# Substitutions in a nanobody directed at Ubiquitin-related modifier 1

The target was the eukaryotic protein Ubiquitin-related modifier 1: MSSKAKLEEIPITVDFSGGLEMLFDNQRRHSISLPAKDTEGKPVTIAFLIDYICKKLMKDPRTDLFVLDNHIRPGILVLINDADWELEGEEAYEIQPNDNILFVSTLHGG

The starting nanobody, numbered sequentially rather than by an antibody scheme, was: QVQLVESGGGLVQVGGSLRLSCVVSGSVSYLLIIGWYRQAPGKRREMVADIDLDGEIDYAGSVKGRFTISRDNAKKTSYLQMNNVKPEDTGVYYCRLIYRGLYWGQGTQVTVSS

Computed backbone of the complex, before any changes:
Amino acid sequence: MSSKAKLEEIPITVDFSGGLEMLFDNQRRHSISLPAKDTEGKPVTIAFLIDYICKKLMKDPRTDLFVLDNHIRPGILVLINDADWELEGEEAYEIQPNDNILFVSTLHGG
Amino acid sequence: QVQLVESGGGLVQVGGSLRLSCVVSGSVSYLLIIGWYRQAPGKRREMVADIDLDGEIDYAGSVKGRFTISRDNAKKTSYLQMNNVKPEDTGVYYCRLIYRGLYWGQGTQVTVSS
Repeated sequence: MSSKAKLEEIPITVDFSGGLEMLFDNQRRHSISLPAKDTEGKPVTIAFLIDYICKKLMKDPRTDLFVLDNHIRPGILVLINDADWELEGEEAYEIQPNDNILFVSTLHGG
Repeated sequence: QVQLVESGGGLVQVGGSLRLSCVVSGSVSYLLIIGWYRQAPGKRREMVADIDLDGEIDYAGSVKGRFTISRDNAKKTSYLQMNNVKPEDTGVYYCRLIYRGLYWGQGTQVTVSS
């Protein structure tokens, strides 16, 4: 086989909590498949996923409750397989098959 | 300052039951997501159960149907009812709170013996 017949895809689970689920029609858990590579042939990362979420998954037009200045809004924790993403490389973390990514807003109104 | 104190660990026979408690104190207005993790010797700490503010619960597949997580918001406490325990349930059980960050308790030992 001189070349691949189709692109590799990576299955992951993305969860939203702490009120963020309201941006996704109150659906907490999402099973999605990402391409393994971006358009430049580089492995997809959390940065790619955040953009994907805003463009493909979000049902509410208020994207500023999730992303501010092209970054996750302050007050939202990102957990990669139950670990704080700061320990995993934040936006640069290379997504792996069957990863569990949790976005949870810690700013909770009464 | 936020403190998590687990209690209720100990020795339990295979097939038996044990109830763990985690009391949260300090500058905490609510328990956004509270849960239980465990670590067996030589293994990574792994999720057992989580419960969020709306009462949505997630369990590890290995404990589903045997363990029950609950919370008492007035007492800022989470409970883990462990039923029909197995040898593989042995380990240190840690309470984890998501509030404005991640907070961990010191852990309580659970040992399942035949």

All structures and outcomes here were computed rather than measured, and real binding may differ.

Round 1. When Y30->W/L32->F was introduced in CDR1, what followed was looser predicted binding. Both substitutions enlarged a side chain. Neither the starting design nor the variant could be placed reliably on the target, so no contacts explained the difference. The starting design remained the incumbent.

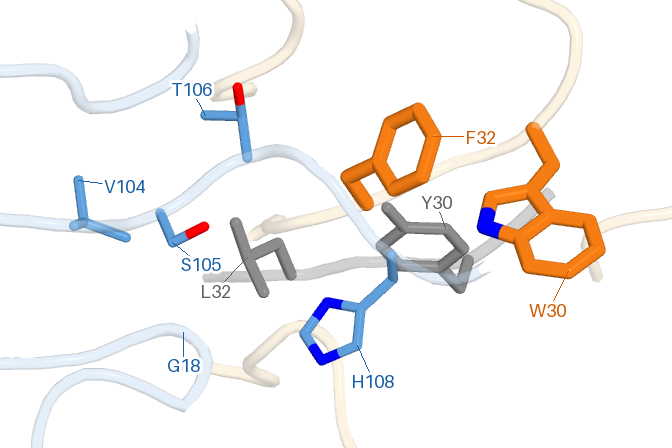
Y30->W/L32->F is shown near target G18, V104, S105, T106 and H108, with old side chains gray, new ones orange and target residues blue. These views use one predicted model apiece and draw its polar contacts as dashes; the text counts only contacts that most of the models share.

Round 2. The L53->I/E56->Y variant, altered in CDR2, was assessed next, and its predicted binding was stronger than the incumbent's. A defined pose emerged, in which Y56 lay against the target's loop residue R28 and I53 made no lasting contact. An aromatic ring offers a broad face to an arginine side chain, which made Y56 the likelier contributor, although the two substitutions were not separated. Both were carried forward.

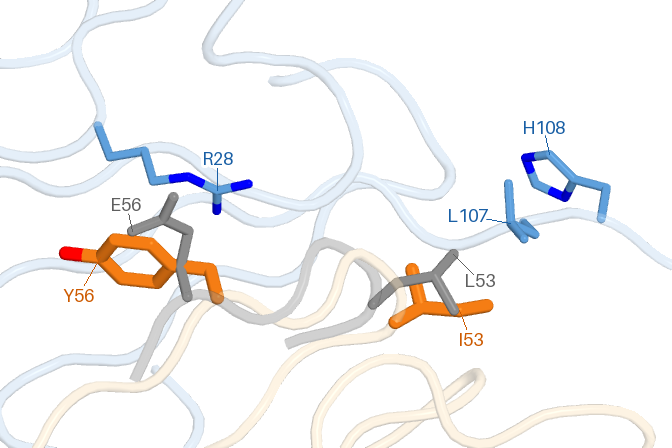
L53->I/E56->Y is shown with target R28, L107 and H108.

Round 3. I33->Y/R100->T rendered the binder far less potent in the prediction. In the incumbent, I33 of CDR1 grazed target S17 and V104, while R100 of CDR3 brushed target L77, T106 and H108. The variant had no dependable pose. Tyrosine may have been too large for position 33, but the shortening and loss of charge at 100 could also have been responsible.

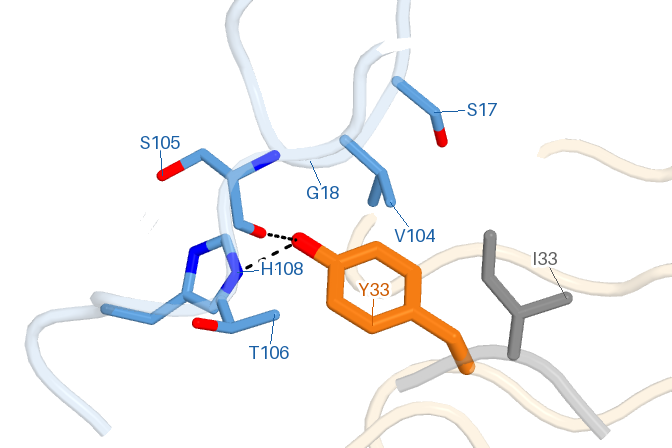
I33->Y is shown with target S17, G18, V104, S105, T106 and H108.

Round 4. With I33->H introduced alone, the model gave tighter binding. Where isoleucine had only skimmed target S17 and V104, histidine formed a hydrogen bond to S17. A compact polar ring evidently suited this strand serine better than a hydrocarbon side chain, which has no hydrogen-bonding group to offer. H33 joined the incumbent.

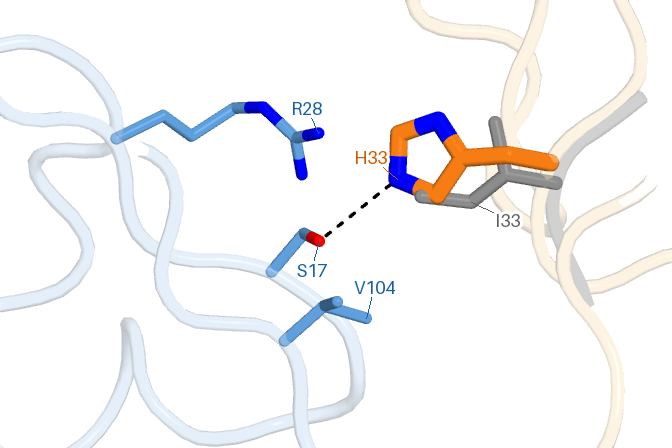
I33->H is shown with target S17, R28 and V104.

Round 5. It was the D52->T/G101->R variant that was examined here, and its expected binding was far weaker than the incumbent's. D52 in CDR2 had formed a salt bridge with target R28, and G101 in CDR3 had lightly touched target L77. The variant could not be positioned with confidence. It lacked the carboxylate for that bridge and had a long cation in place of glycine, and this round could not divide the cost between the two.

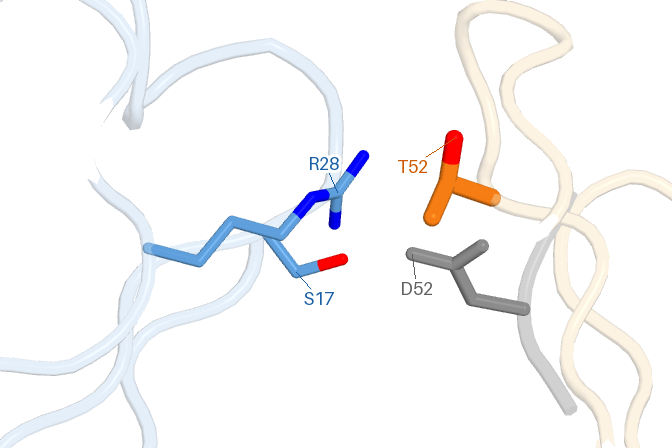
D52->T is shown with target S17 and R28.

Round 6. L31->M/D52->T left the binder neither more nor less potent in the model. T52 gave up the salt bridge to target R28 and kept only glancing contact with it and with S17. Position 31 in CDR1 had no persistent target contact as either leucine or methionine. The bridge was therefore dispensable in this particular combination, for reasons the contacts did not reveal. The incumbent was retained.

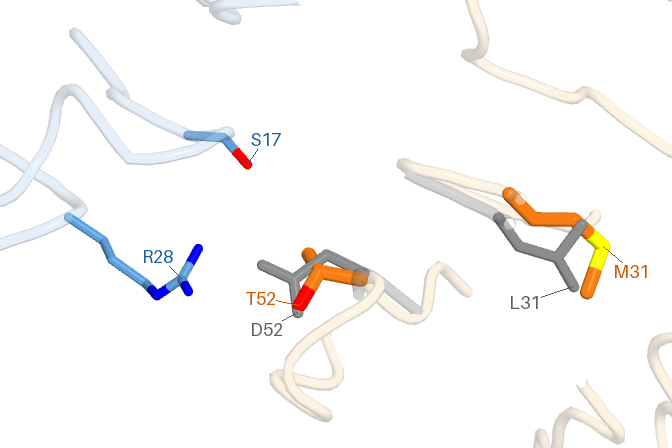
L31->M/D52->T is shown with target S17 and R28.

Round 7. Introducing L32->F/D52->N gave much looser predicted binding. L32 had rested against target V104 and T106, a fitting surface for an aliphatic side chain, and D52 had paired with target R28. No reliable pose remained. Asparagine kept the shape of aspartate without its charge, and phenylalanine may have crowded the V104 surface, so either could have contributed.

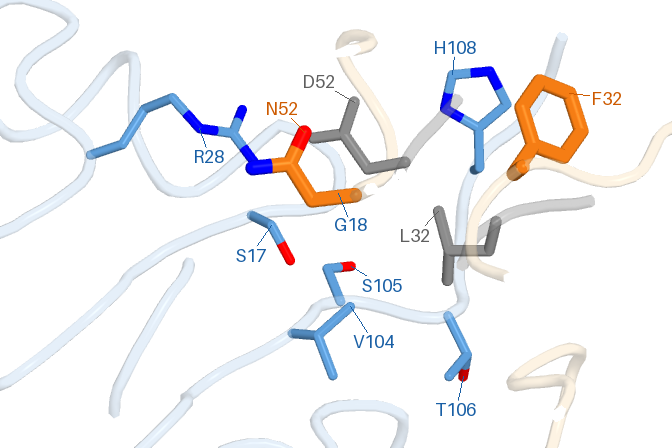
L32->F/D52->N is laid onto the earlier design's pose, with target S17, G18, R28, V104, S105, T106 and H108.

Round 8. For the D52->E/R96->V variant, computed binding was far weaker than that of the incumbent. Its placement became uncertain, leaving no evidence that glutamate, with the same charge but a longer reach, could reproduce the D52 bridge to target R28. Valine also removed the charge and length of R96, a CDR3 residue that had just reached target L79 and D82. The two effects could not be separated.

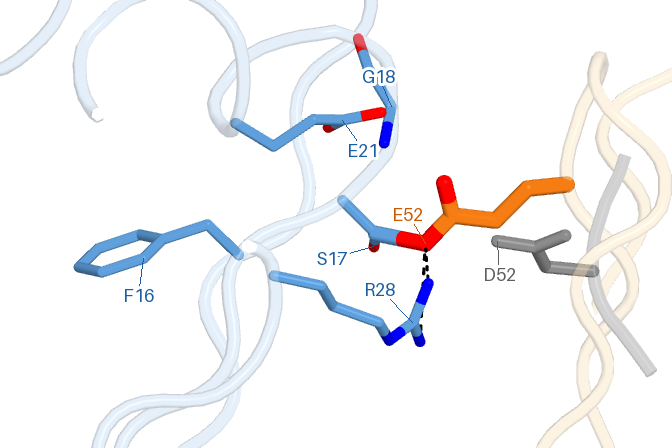
D52->E is shown with target F16, S17, G18, E21 and R28.

Round 9. D52->T on its own made the binder much less potent, as modelled. The salt bridge to target R28 was lost, along with any well-defined pose, which suggested that this charge pair helped to anchor the incumbent. The same threonine had been tolerated alongside M31 in round 6. That compensation was unexplained, since M31 did not steadily touch the target.

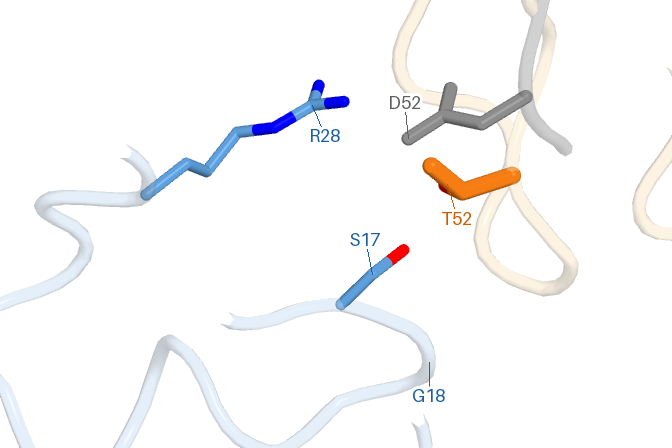
D52->T is shown with target S17, G18 and R28.

Round 10. When Y99->F was introduced in CDR3, predicted binding became far looser. Y99 had made only marginal contact with target T106, yet removing its hydroxyl left the model unable to settle on a pose. So slight a contact did not account for the loss. The hydroxyl may have helped to organize the binder's own loop.

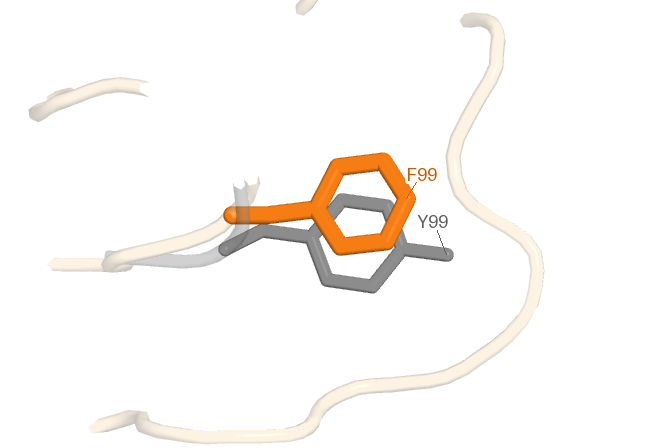
Y99->F is shown with no target residue close enough to be drawn.

Round 11. The variant assessed here was L102->F, in CDR3, and its modelled binding was far weaker than the incumbent's. The binder's L102 had sat against target L79 and D84. Phenylalanine kept both contacts and added target L77, while binder H33 gained packing against target V104, and binder I98 against target L79. The contacts did not explain the outcome: a larger hydrophobic residue touched more of the target and still fared worse.

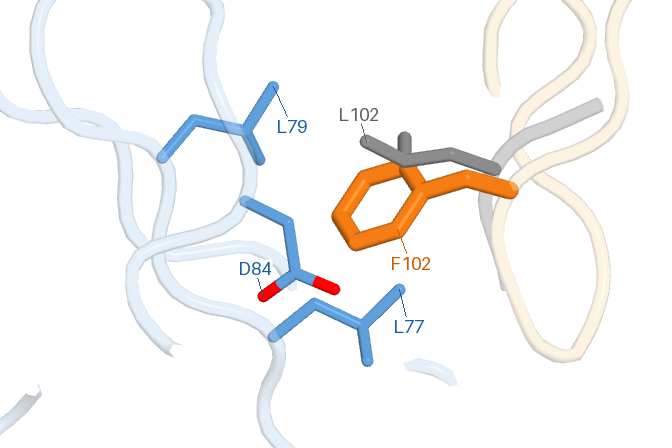
L102->F is shown with target L77, L79 and D84.

Round 12. R96->G rendered the binder far less potent in the calculation. R96 had lain at the fringe of target L79 and D82, and without it the pose was unresolved. This single substitution showed that the position mattered despite its light contacts. Arginine plausibly supplied attraction to the acidic D82, though glycine may also have loosened the base of CDR3.

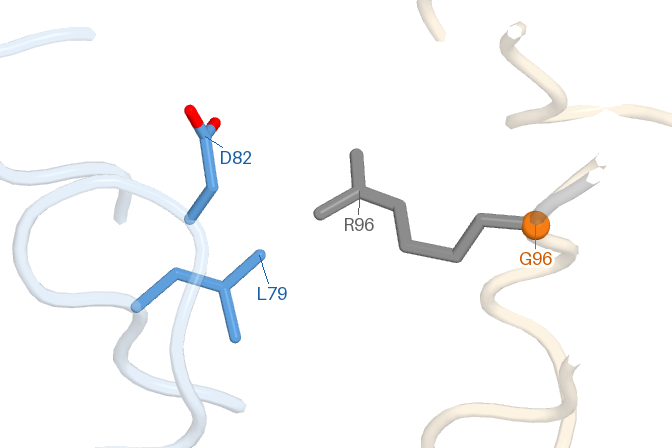
R96->G is laid onto the earlier design's pose, with target L79 and D82.

Round 13. With Y56->G/G101->R introduced, much looser binding was predicted. Glycine removed the ring that had lain against target R28, and arginine added bulk and charge where G101 had skimmed target L77. The variant found no trustworthy placement. Loss of the ring was a plausible cause, but it was not isolated.

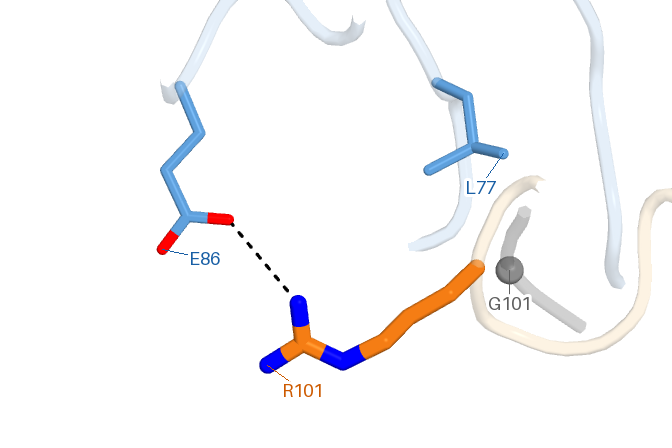
G101->R is shown with target L77 and E86.

Round 14. It was the D58->E/G101->L variant that came next, and its predicted binding fell far below the incumbent's. D58 in CDR2 had formed a salt bridge with the target's strand residue R29, and G101 had been in slight contact with target L77. Although glutamate preserved the charge and leucine offered a hydrophobic partner for L77, no convincing pose resulted. Either side chain may have had the wrong geometry.

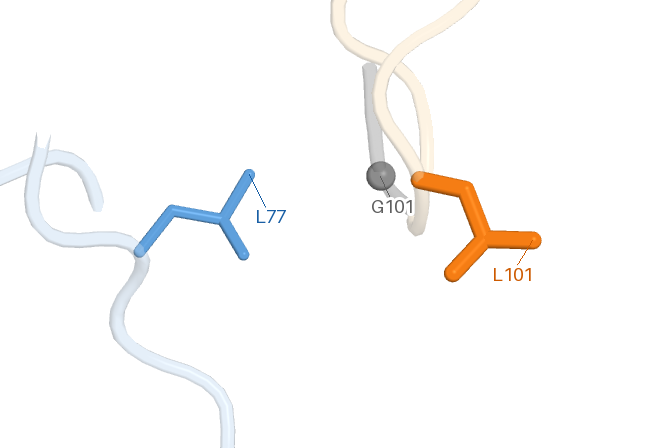
G101->L is laid onto the earlier design's pose, with target L77.

Round 15. R100->E/G101->R made the binder more potent in the prediction. The contacts at these CDR3 positions hardly changed and did not explain the gain: E100 brushed target L77 and T106 as R100 had, and R101 grazed L77 as glycine had. The pair moved the arginine along by one position and made the loop less positive, perhaps improving its conformation or charge balance. R101 was thus acceptable in this setting, despite its presence in rounds 5 and 13. Both substitutions entered the incumbent.

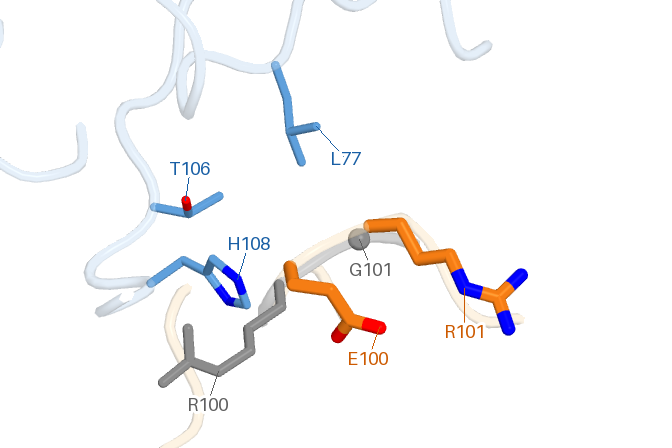
R100->E/G101->R is shown with target L77, T106 and H108.

Round 16. When I98->N was introduced in CDR3, the computed result was far looser binding. I98 had lightly touched L77, L79, L102 and V104, all hydrophobic strand residues of the target. With asparagine, the pose could no longer be established. A polar amide was probably a poor match for this patch, where modest nonpolar contacts may together have mattered a good deal.

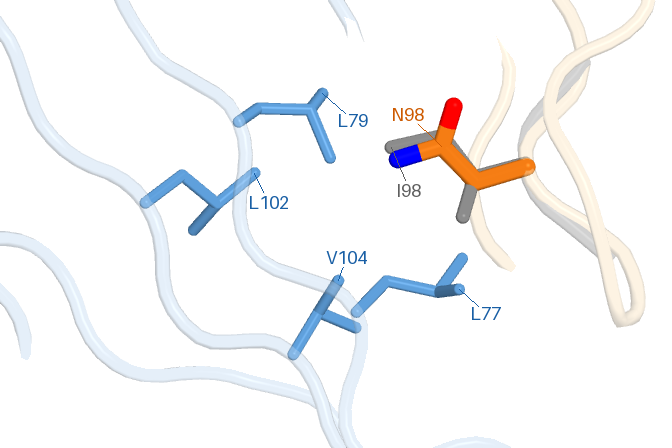
I98->N is laid onto the earlier design's pose, with target L77, L79, L102 and V104.

Round 17. For the Y56->D variant, expected binding was far weaker than the incumbent's. Tyrosine had packed against target R28, and aspartate, although complementary in charge, yielded no secure pose. R28 already had salt bridges from binder D52 and D54, so a ring was probably more useful than another acid. This agreed with the poorer showing of designs carrying E56 or G56.

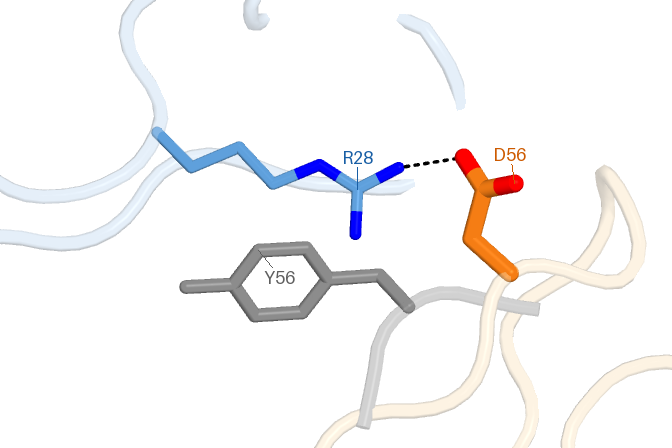
Y56->D is shown with target R28.

Round 18. D54->W/R96->D rendered the binder much less potent, according to the model. D54 in CDR2 had bridged to target R28, despite lying near the like charge of the target's helical E21. In this incumbent, R96 formed a salt bridge with target D82. The variant removed both charge pairs and had no reliable pose. Tryptophan may have been too bulky, and D96 may have repelled D82, but neither was tested alone.

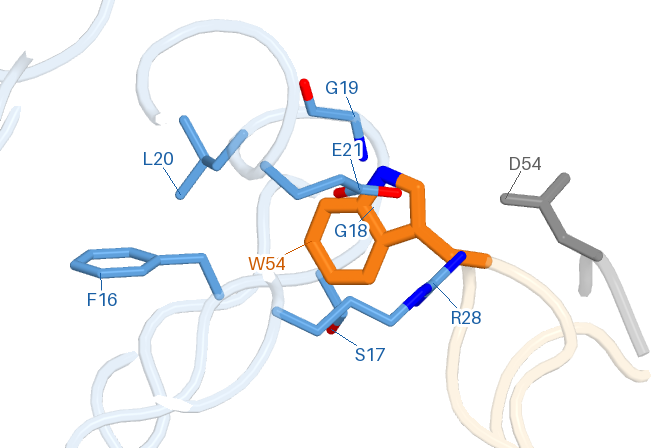
D54->W is laid onto the earlier design's pose, with target F16, S17, G18, G19, L20, E21 and R28.

The best design overall was the incumbent from round 15, carrying I33->H/L53->I/E56->Y/R100->E/G101->R. It had a confidently modelled interface and far stronger predicted binding than the starting design. Its sequence was: QVQLVESGGGLVQVGGSLRLSCVVSGSVSYLLHIGWYRQAPGKRREMVADIDIDGYIDYAGSVKGRFTISRDNAKKTSYLQMNNVKPEDTGVYYCRLIYERLYWGQGTQVTVSS

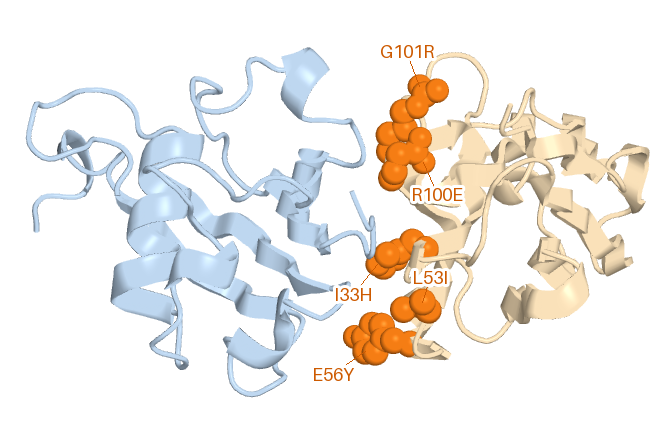
The final complex is shown with the target pale blue, the binder pale orange and the side chains that differ from the start as orange spheres.

Against this target, the predictions favored a binder with complementary charges and moderately sized hydrophobic side chains. Target R28 was met by aspartates at binder positions 52 and 54 and an aromatic ring at 56, and target R29 by binder D58. Target D82 took a salt bridge from binder R96, plus a hydrogen bond and packing from the framework residue Y37. Target S17 favored a hydrogen-bonding histidine at binder position 33.

The nonpolar surface was served by aliphatic residues: binder L32 on target V104 and T106, binder L102 on target L79, and binder I98 in light contact with the hydrophobic strands. The predictions also favored keeping binder Y99 and introducing E100 and R101 together, though contacts explained neither preference.

The single substitutions argued against an acid at binder position 56, a polar amide at 98, glycine at 96, phenylalanine at 99 or 102, and threonine at 52 unless M31 accompanied it. Neither an opposite charge nor additional contact was enough in itself to improve predicted binding.